# Minibinder substitutions against an actinomycete DUF1416 protein

This site, on a DUF1416 domain-containing protein from Actinomycetes, mixes aromatic and aliphatic side chains with acidic and basic ones across a set of strands and loops. A binder has to cover the nonpolar patches without stranding the charges between them, and a charge that complements one neighbor may repel the next.

Target sequence: MTVSEAGSQAVVQGRVTQNGTAVPVGYARLLNSDGEFVAEVPLGEDGGFRFFAAPGNWTLRVLAPGDLRAERAVVASTGKVAEIDVAV

Starting 83-residue binder: SKFIEELRKLVEEIKEEAERKGMDDSEIMRLFRKKLKAKYGKYFDGKLLNKYADKAKLEFPPKTIYDIMYVWGNAVYKVMLQQ

Modelled complex:
Amino acid sequence: MTVSEAGSQAVVQGRVTQNGTAVPVGYARLLNSDGEFVAEVPLGEDGGFRFFAAPGNWTLRVLAPGDLRAERAVVASTGKVAEIDVAV
Amino acid sequence: SKFIEELRKLVEEIKEEAERKGMDDSEIMRLFRKKLKAKYGKYFDGKLLNKYADKAKLEFPPKTIYDIMYVWGNAVYKVMLQQ
């Protein structure tokens, strides 16, 4: 599905944890279907991240110190919040 | 170098716009990517950029959205230097 200029935005958000504890240093990256970055934000002190994104299929990549990493497939839908929690 | 000075100017322009419009980090990063790609598009190799950005974060972990901009800008510069 092609996103138009008139299309509404979606939200992708969540938290990053390790062994149940928030990861307060790291980065969340949003990758498009071609594997190219579209946005990247630092994690909050609570491990939190949030993206405004066009509707569609995204890959969320998380990077944190100590070679911690994870990827999750995310589907973003117009007017909805995709809540995704990531354990590293 | 001229690239580094141009990158600094771009980051400052985005910082000014972000402050004026009250943009969040996600919005700031998307604007930066758009402008970076518009200016340096022939060096936007998605695999190489991700590789260089990941390595930079292991060596020089950024703390702010603006530090992240420099990571990606320098990744573009590294692709340019492979030319």

All structures and binding effects described here were computed, and none was measured. Each mutant was compared with the parent, meaning the best design up to that point. Substitutions are always in the binder, and the target's residues are labelled as such.

## The polar contacts of helix 3

G46->K + N50->M + T64->N gave a large predicted loss. In the parent, N50 of helix 3 hydrogen-bonded to target R29 and the backbone of target G35, while G46 and loop residue T64 only grazed the target. Methionine cannot reproduce those amide bonds, which may have contributed, but the mutant could not be placed reliably and the three effects could not be separated. The starting design remained the parent.

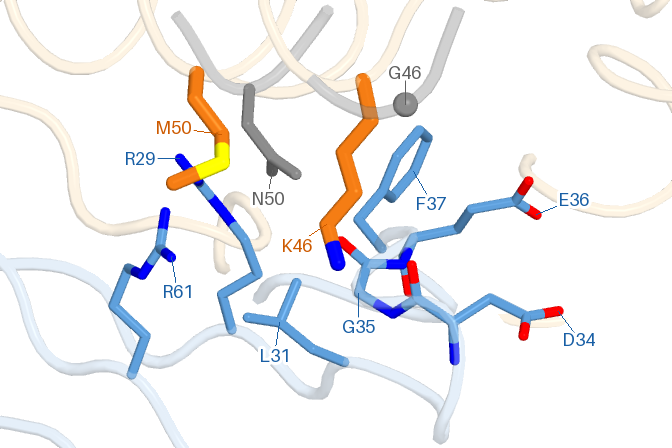
N50->M and G46->K overlaid on the parent's pose near target R29, G35, E36 and F37, with old side chains gray, new ones orange and target residues blue. These views use one predicted model apiece and draw its polar contacts as dashes; a bond that most other predictions lack is treated as absent in the text.

M29->Q + R30->Q + D54->S also ranked far lower. M29 of helix 2 had lain against target F37, A39 and E40, R30 had brushed target Q9 and F52, and D54 of helix 3 had formed salt bridges with target R29 and R61. The model found no convincing placement. Making a nonpolar contact polar and removing the arginines' acidic partner were both plausible costs.

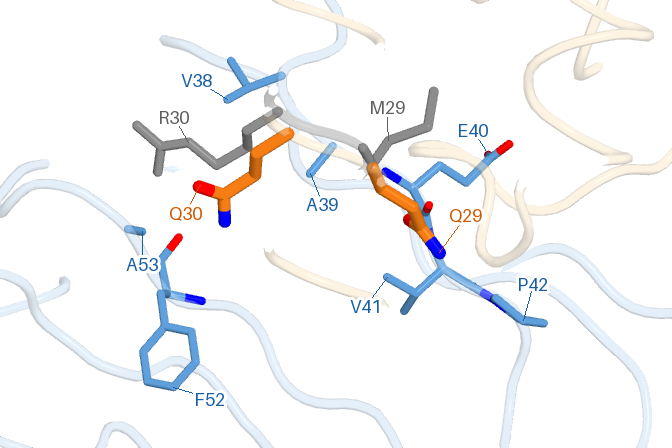
M29->Q and R30->Q overlaid on the parent's pose near target A39, E40, V41 and F52.

## Around target F37

With K34->E + W72->V, the modelled interface improved. Position 34 of helix 2 had no persistent target contact with either charge. W72 of helix 4 had rested against target R29, F37 and E40 and hydrogen-bonded to the last, whereas valine touched only target F37. Helix 2 adjusted too: R33 moved its backbone-directed hydrogen bond from target F37 to target V38, and R30 settled against target F52. A smaller residue at 72 may have let the helices seat better, though neither substitution was tested alone. This mutant became the parent.

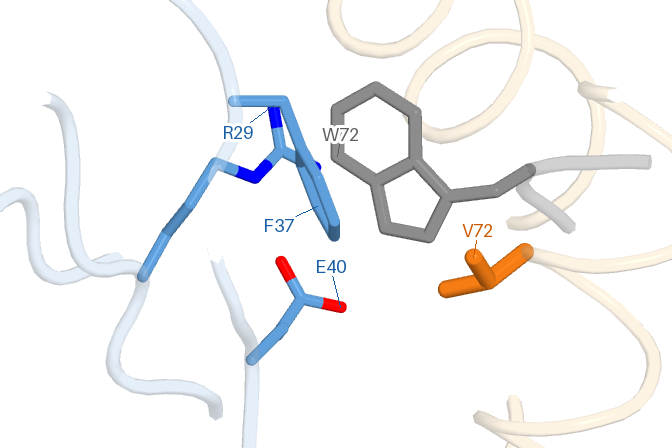
W72->V beside target R29, F37 and E40.

R30->Q + R33->M + G46->K was computed to be strongly unfavorable. Besides the two arginine contacts just described, it altered G46, which now shared a backbone-to-backbone hydrogen bond with target F37. So close an approach may leave little room for lysine, consistent with both mutants that carried it, but there was no dependable structure to check.

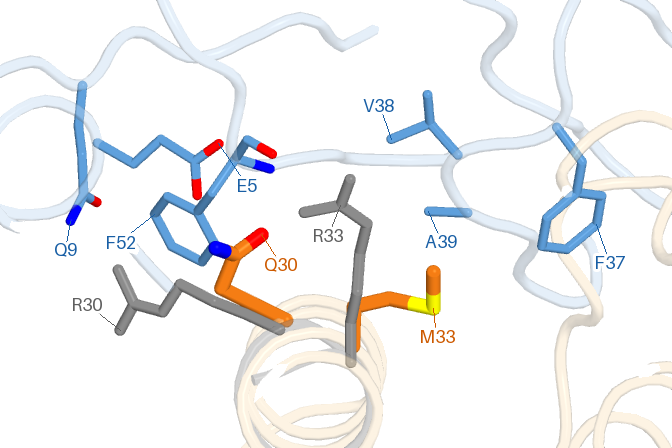
R30->Q and R33->M overlaid on the parent's pose near target Q9, F37, V38 and F52.

## Target Y27 and E40

R30->Q + K57->L + P62->R ranked far below the parent. K57 of helix 3 had lain along target Y27 and formed a salt bridge with target E40, at the price of sitting near the positive target R29. Loop residue P62 had touched target Y27 and hydrogen-bonded to it through the backbone. With the mutant's position unresolved, it was unclear which contacts survived.

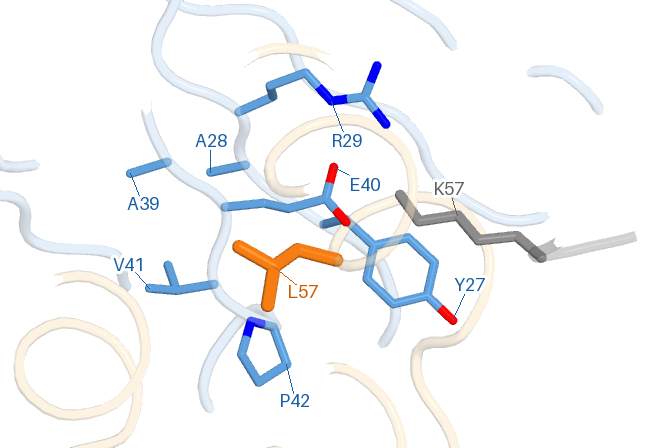
K57->L overlaid on the parent's pose near target Y27, R29 and E40.

R30->Q + K57->L, leaving the proline in place, was again a large predicted loss. Q30 stayed against target F52 and added a hydrogen bond to target Q9. L57 kept the contact with target Y27 and shed both the repulsion and the salt bridge. The lost ion pair may have mattered in this parent, but the contacts did not fully explain so large a drop.

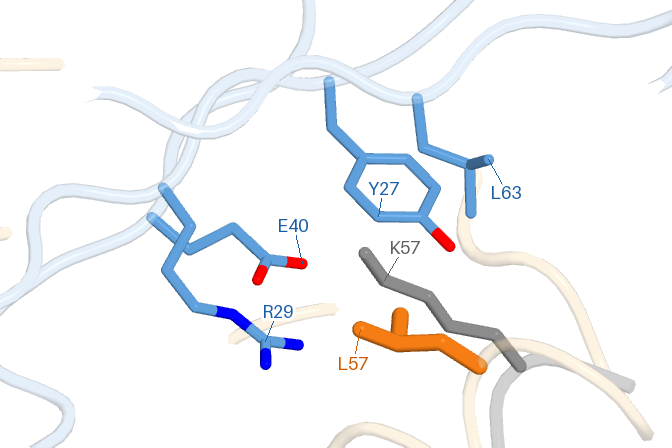
K57->L beside target Y27, R29, E40 and L63.

For M29->Y + I68->E + V72->I, the modelled interface deteriorated sharply, and no trustworthy pose emerged. M29 had contacted target A39 and V41, I68 of helix 4 had covered target Y27, E40, V41 and P42, and V72 had touched target F37. Glutamate at 68 would put a negative charge on a largely nonpolar patch beside target E40, a likely liability, while the other two substitutions added bulk.

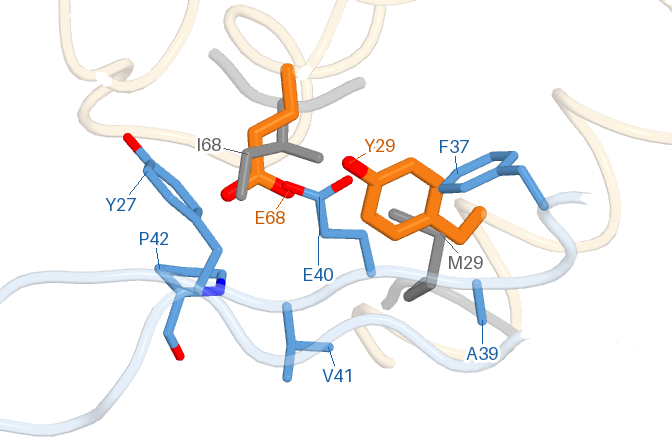
I68->E and M29->Y near target Y27, A39, E40, V41 and P42.

R30->Q + K55->E + P62->L was computed to be highly unfavorable. The binder shifted, leaving Q30 and L62 without the contacts their predecessors had made with target F52 and Y27, respectively. K47 also lost its hydrogen bond to the backbone of target D34. Position 55 of helix 3 had no lasting target contact before or after, and the cause of the shift was unclear.

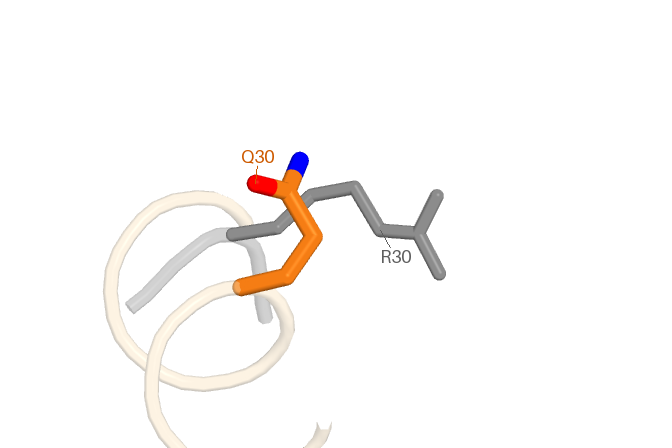
R30->Q with the parent overlaid on the mutant's pose, and no target residue near enough to be drawn.

## The target's D34 to F37 loop and nearby strands

D25->N + F44->K + K47->N produced a large predicted loss and no reliable placement. D25 of helix 2 had touched target P42, and loop residue F44 had lain against target F37. K47 of helix 3 had reached the backbone of target D34 while resting on target E36. Losing an aromatic partner for the ring and a long, positive side chain beside the acidic loop could each have hurt.

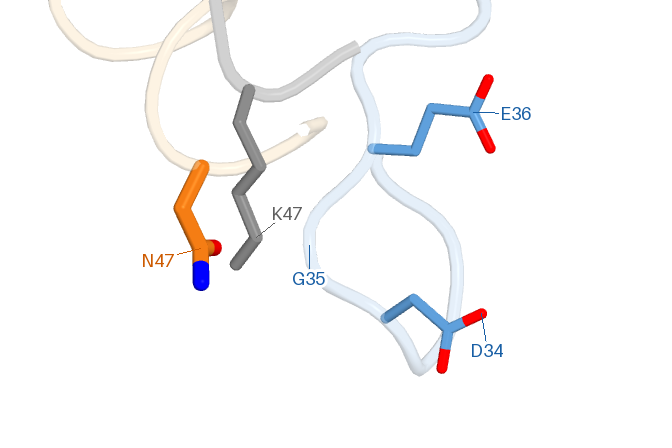
K47->N beside target D34, G35 and E36.

D54->F + K57->Q + I65->V ranked much lower, also without a credible pose. It removed the charges that had paired D54 with target R29 and K57 with target E40, and shortened the helix 4 side chain covering target V41 and P42. As with the earlier serine at 54, the result was consistent with target R29 favoring an acidic partner.

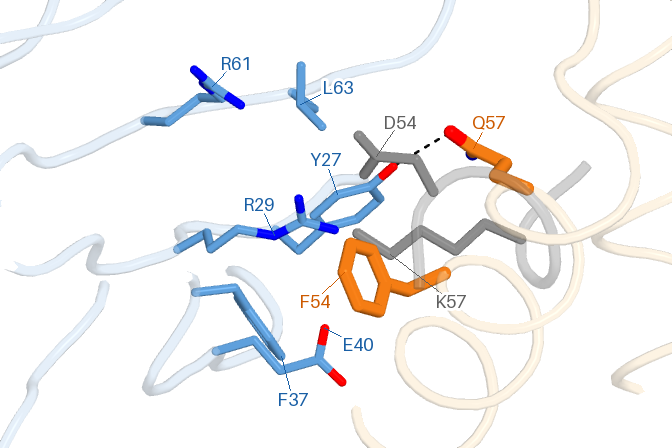
K57->Q and D54->F near target Y27, R29, E40 and R61.

R30->Q + A53->V + F60->N gave a predicted gain. A53 of helix 3 had only skimmed target R29, whereas the larger valine reached target F37. Q30 preserved the contact with target F52, and loop position 60 made no consistent contact in either form. K57 now also lay against target E40, though near the positive target R61. Fuller nonpolar cover of target F37 was a plausible explanation, but it was not isolated. All three substitutions were carried forward, including R30->Q, previously seen only in lower-ranking mutants.

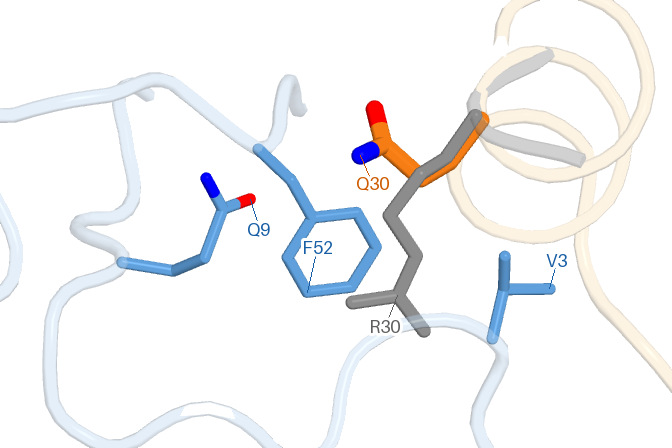
R30->Q beside target V3, Q9 and F52.

M23->L + N50->S + V72->Y was a large predicted loss. Loop position 23 stayed clear of the target. Serine gave up N50's hydrogen bonds to target R29 and G35, along with its contact with target F37. Y72 hydrogen-bonded to target R29 and E40 and lay against target F37 and E40, much like the original tryptophan, while S26 traded its bond to target R50 for one to the target F52 backbone. The new bonds apparently did not compensate for a weakened position 50, or a bulky residue at 72 was itself a cost.

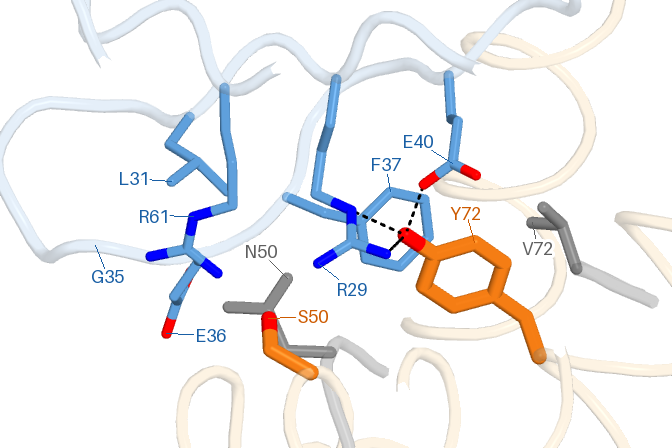
N50->S and V72->Y near target R29, G35, F37 and E40.

## The end of helix 3 and the following loop

K57->L + K63->L ranked lower than the parent. L57 touched target Y27, E40 and L63 and avoided the like charges of target R29 and R61, but forfeited the salt bridge to target E40. Binder position 63 only grazed target P42 either way. The extra nonpolar contact seemed insufficient in this combination.

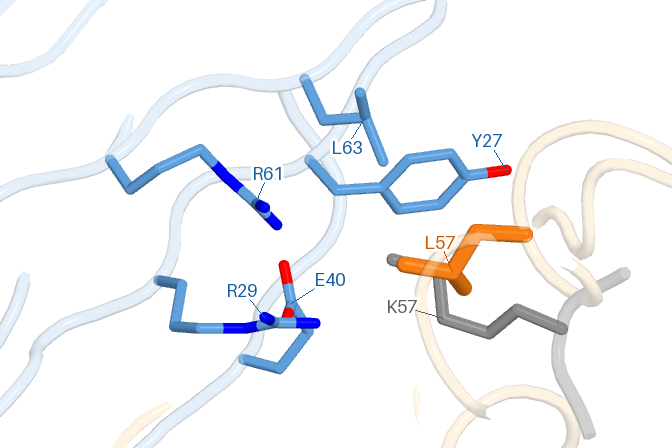
K57->L among target Y27, R29, E40, R61 and L63.

R33->M + K57->L + P62->R was computed to be favorable, and became the parent. M33 exchanged the arginine's hydrogen bond to the target V38 backbone for nonpolar contact with target F37. L57 again lay against target Y27 and E40. R62 kept the backbone hydrogen bond to target Y27 while its side chain rested on target V25, and N60 and N50 gained backbone hydrogen bonds to target Y27 and R29, respectively. Each substitution had appeared in a lower-ranking mutant, so the benefit seemed to depend on context, perhaps on better cover of target F37 together with a reseated loop.

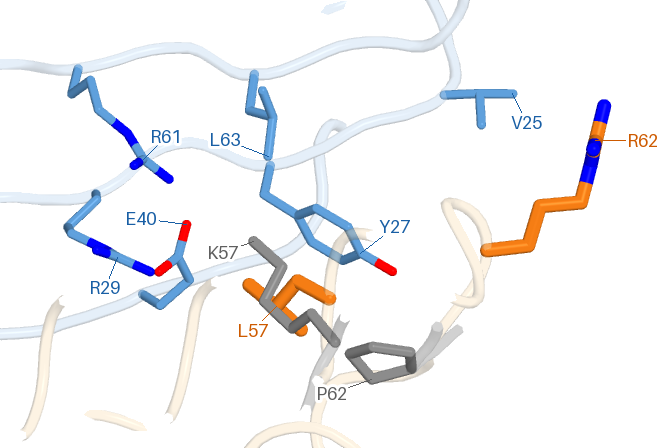
K57->L and P62->R near target V25, Y27, R29 and E40.

## Target R29 and G35

With Q30->E + K47->Y + N50->D, the modelled interface deteriorated severely, leaving the binder's position uncertain. Q30 had hydrogen-bonded to target Q9, K47 to the target D34 backbone, and N50 to target R29 and the target G35 backbone. Aspartate might attract the arginine, but it cannot donate a hydrogen bond as an amide does. The mutant also made the binder more negative beside an acidic loop, another possible cost.

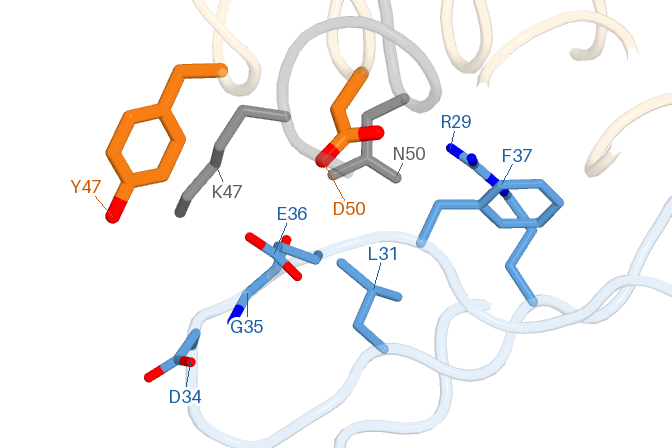
N50->D and K47->Y near target R29, D34, G35 and E36.

D25->V + N50->V + K63->F ranked lower. V25 of the binder retained the contact with target P42, and F63 retained the contact and backbone hydrogen bond that K63 now made with target Y27. V50 still touched target F37 but lost the hydrogen bonds to target R29 and G35, and binder P61 lost its contacts with target V25, G26 and Y27. The loss probably reflected these missing interactions.

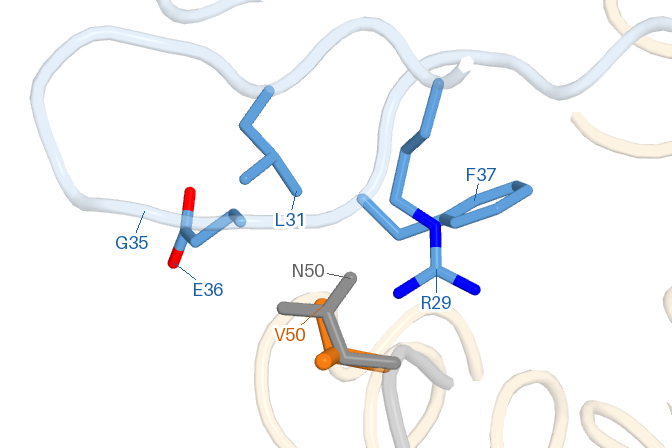
N50->V beside target R29, G35 and F37.

## The complete interface

The best design carried R30->Q + R33->M + K34->E + A53->V + K57->L + F60->N + P62->R + W72->V. It ranked far higher than the start, and its interface was predicted with confidence.

Final sequence: SKFIEELRKLVEEIKEEAERKGMDDSEIMQLFMEKLKAKYGKYFDGKLLNKYVDKALLENPRKTIYDIMYVVGNAVYKVMLQQ

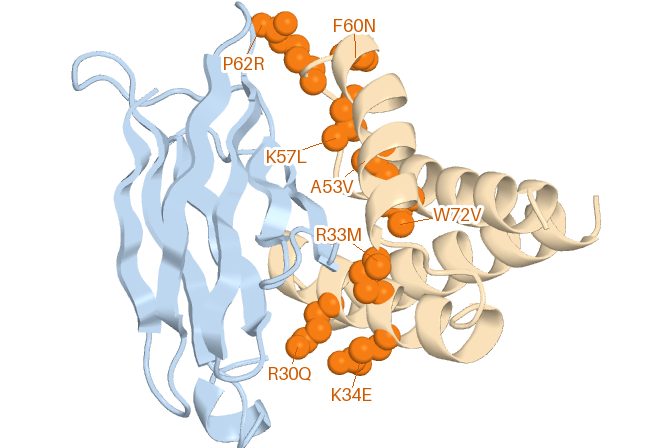
The final complex, with the target pale blue, the binder pale orange and side chains that differ from the start shown as orange spheres.

The predictions favored surrounding target F37 with moderately sized nonpolar side chains, here M33, L49, V53 and V72, and keeping M29, I65 and I68 over the target's A39 to P42 strand. Around target Y27 they favored backbone hydrogen bonds from binder residues 60 to 63, with leucine at 57 only in the company of the other final substitutions.

The favored polar contacts were an amide at 50 for target R29 and G35, an acid at 54 for target R29 and R61, and lysine at 47 beside target D34 and E36, with glycine at 46 close to the target backbone. At the helix 2 end, D24 and S26 met target R50, and Q30 met target Q9 and F52.

The predictions argued against replacing N50 or D54, putting lysine at 46, placing an acid at 68 or enlarging V72. Because substitutions were always made in combination, these remained inferences, best supported at position 50, where methionine, serine, aspartate and valine all accompanied predicted losses.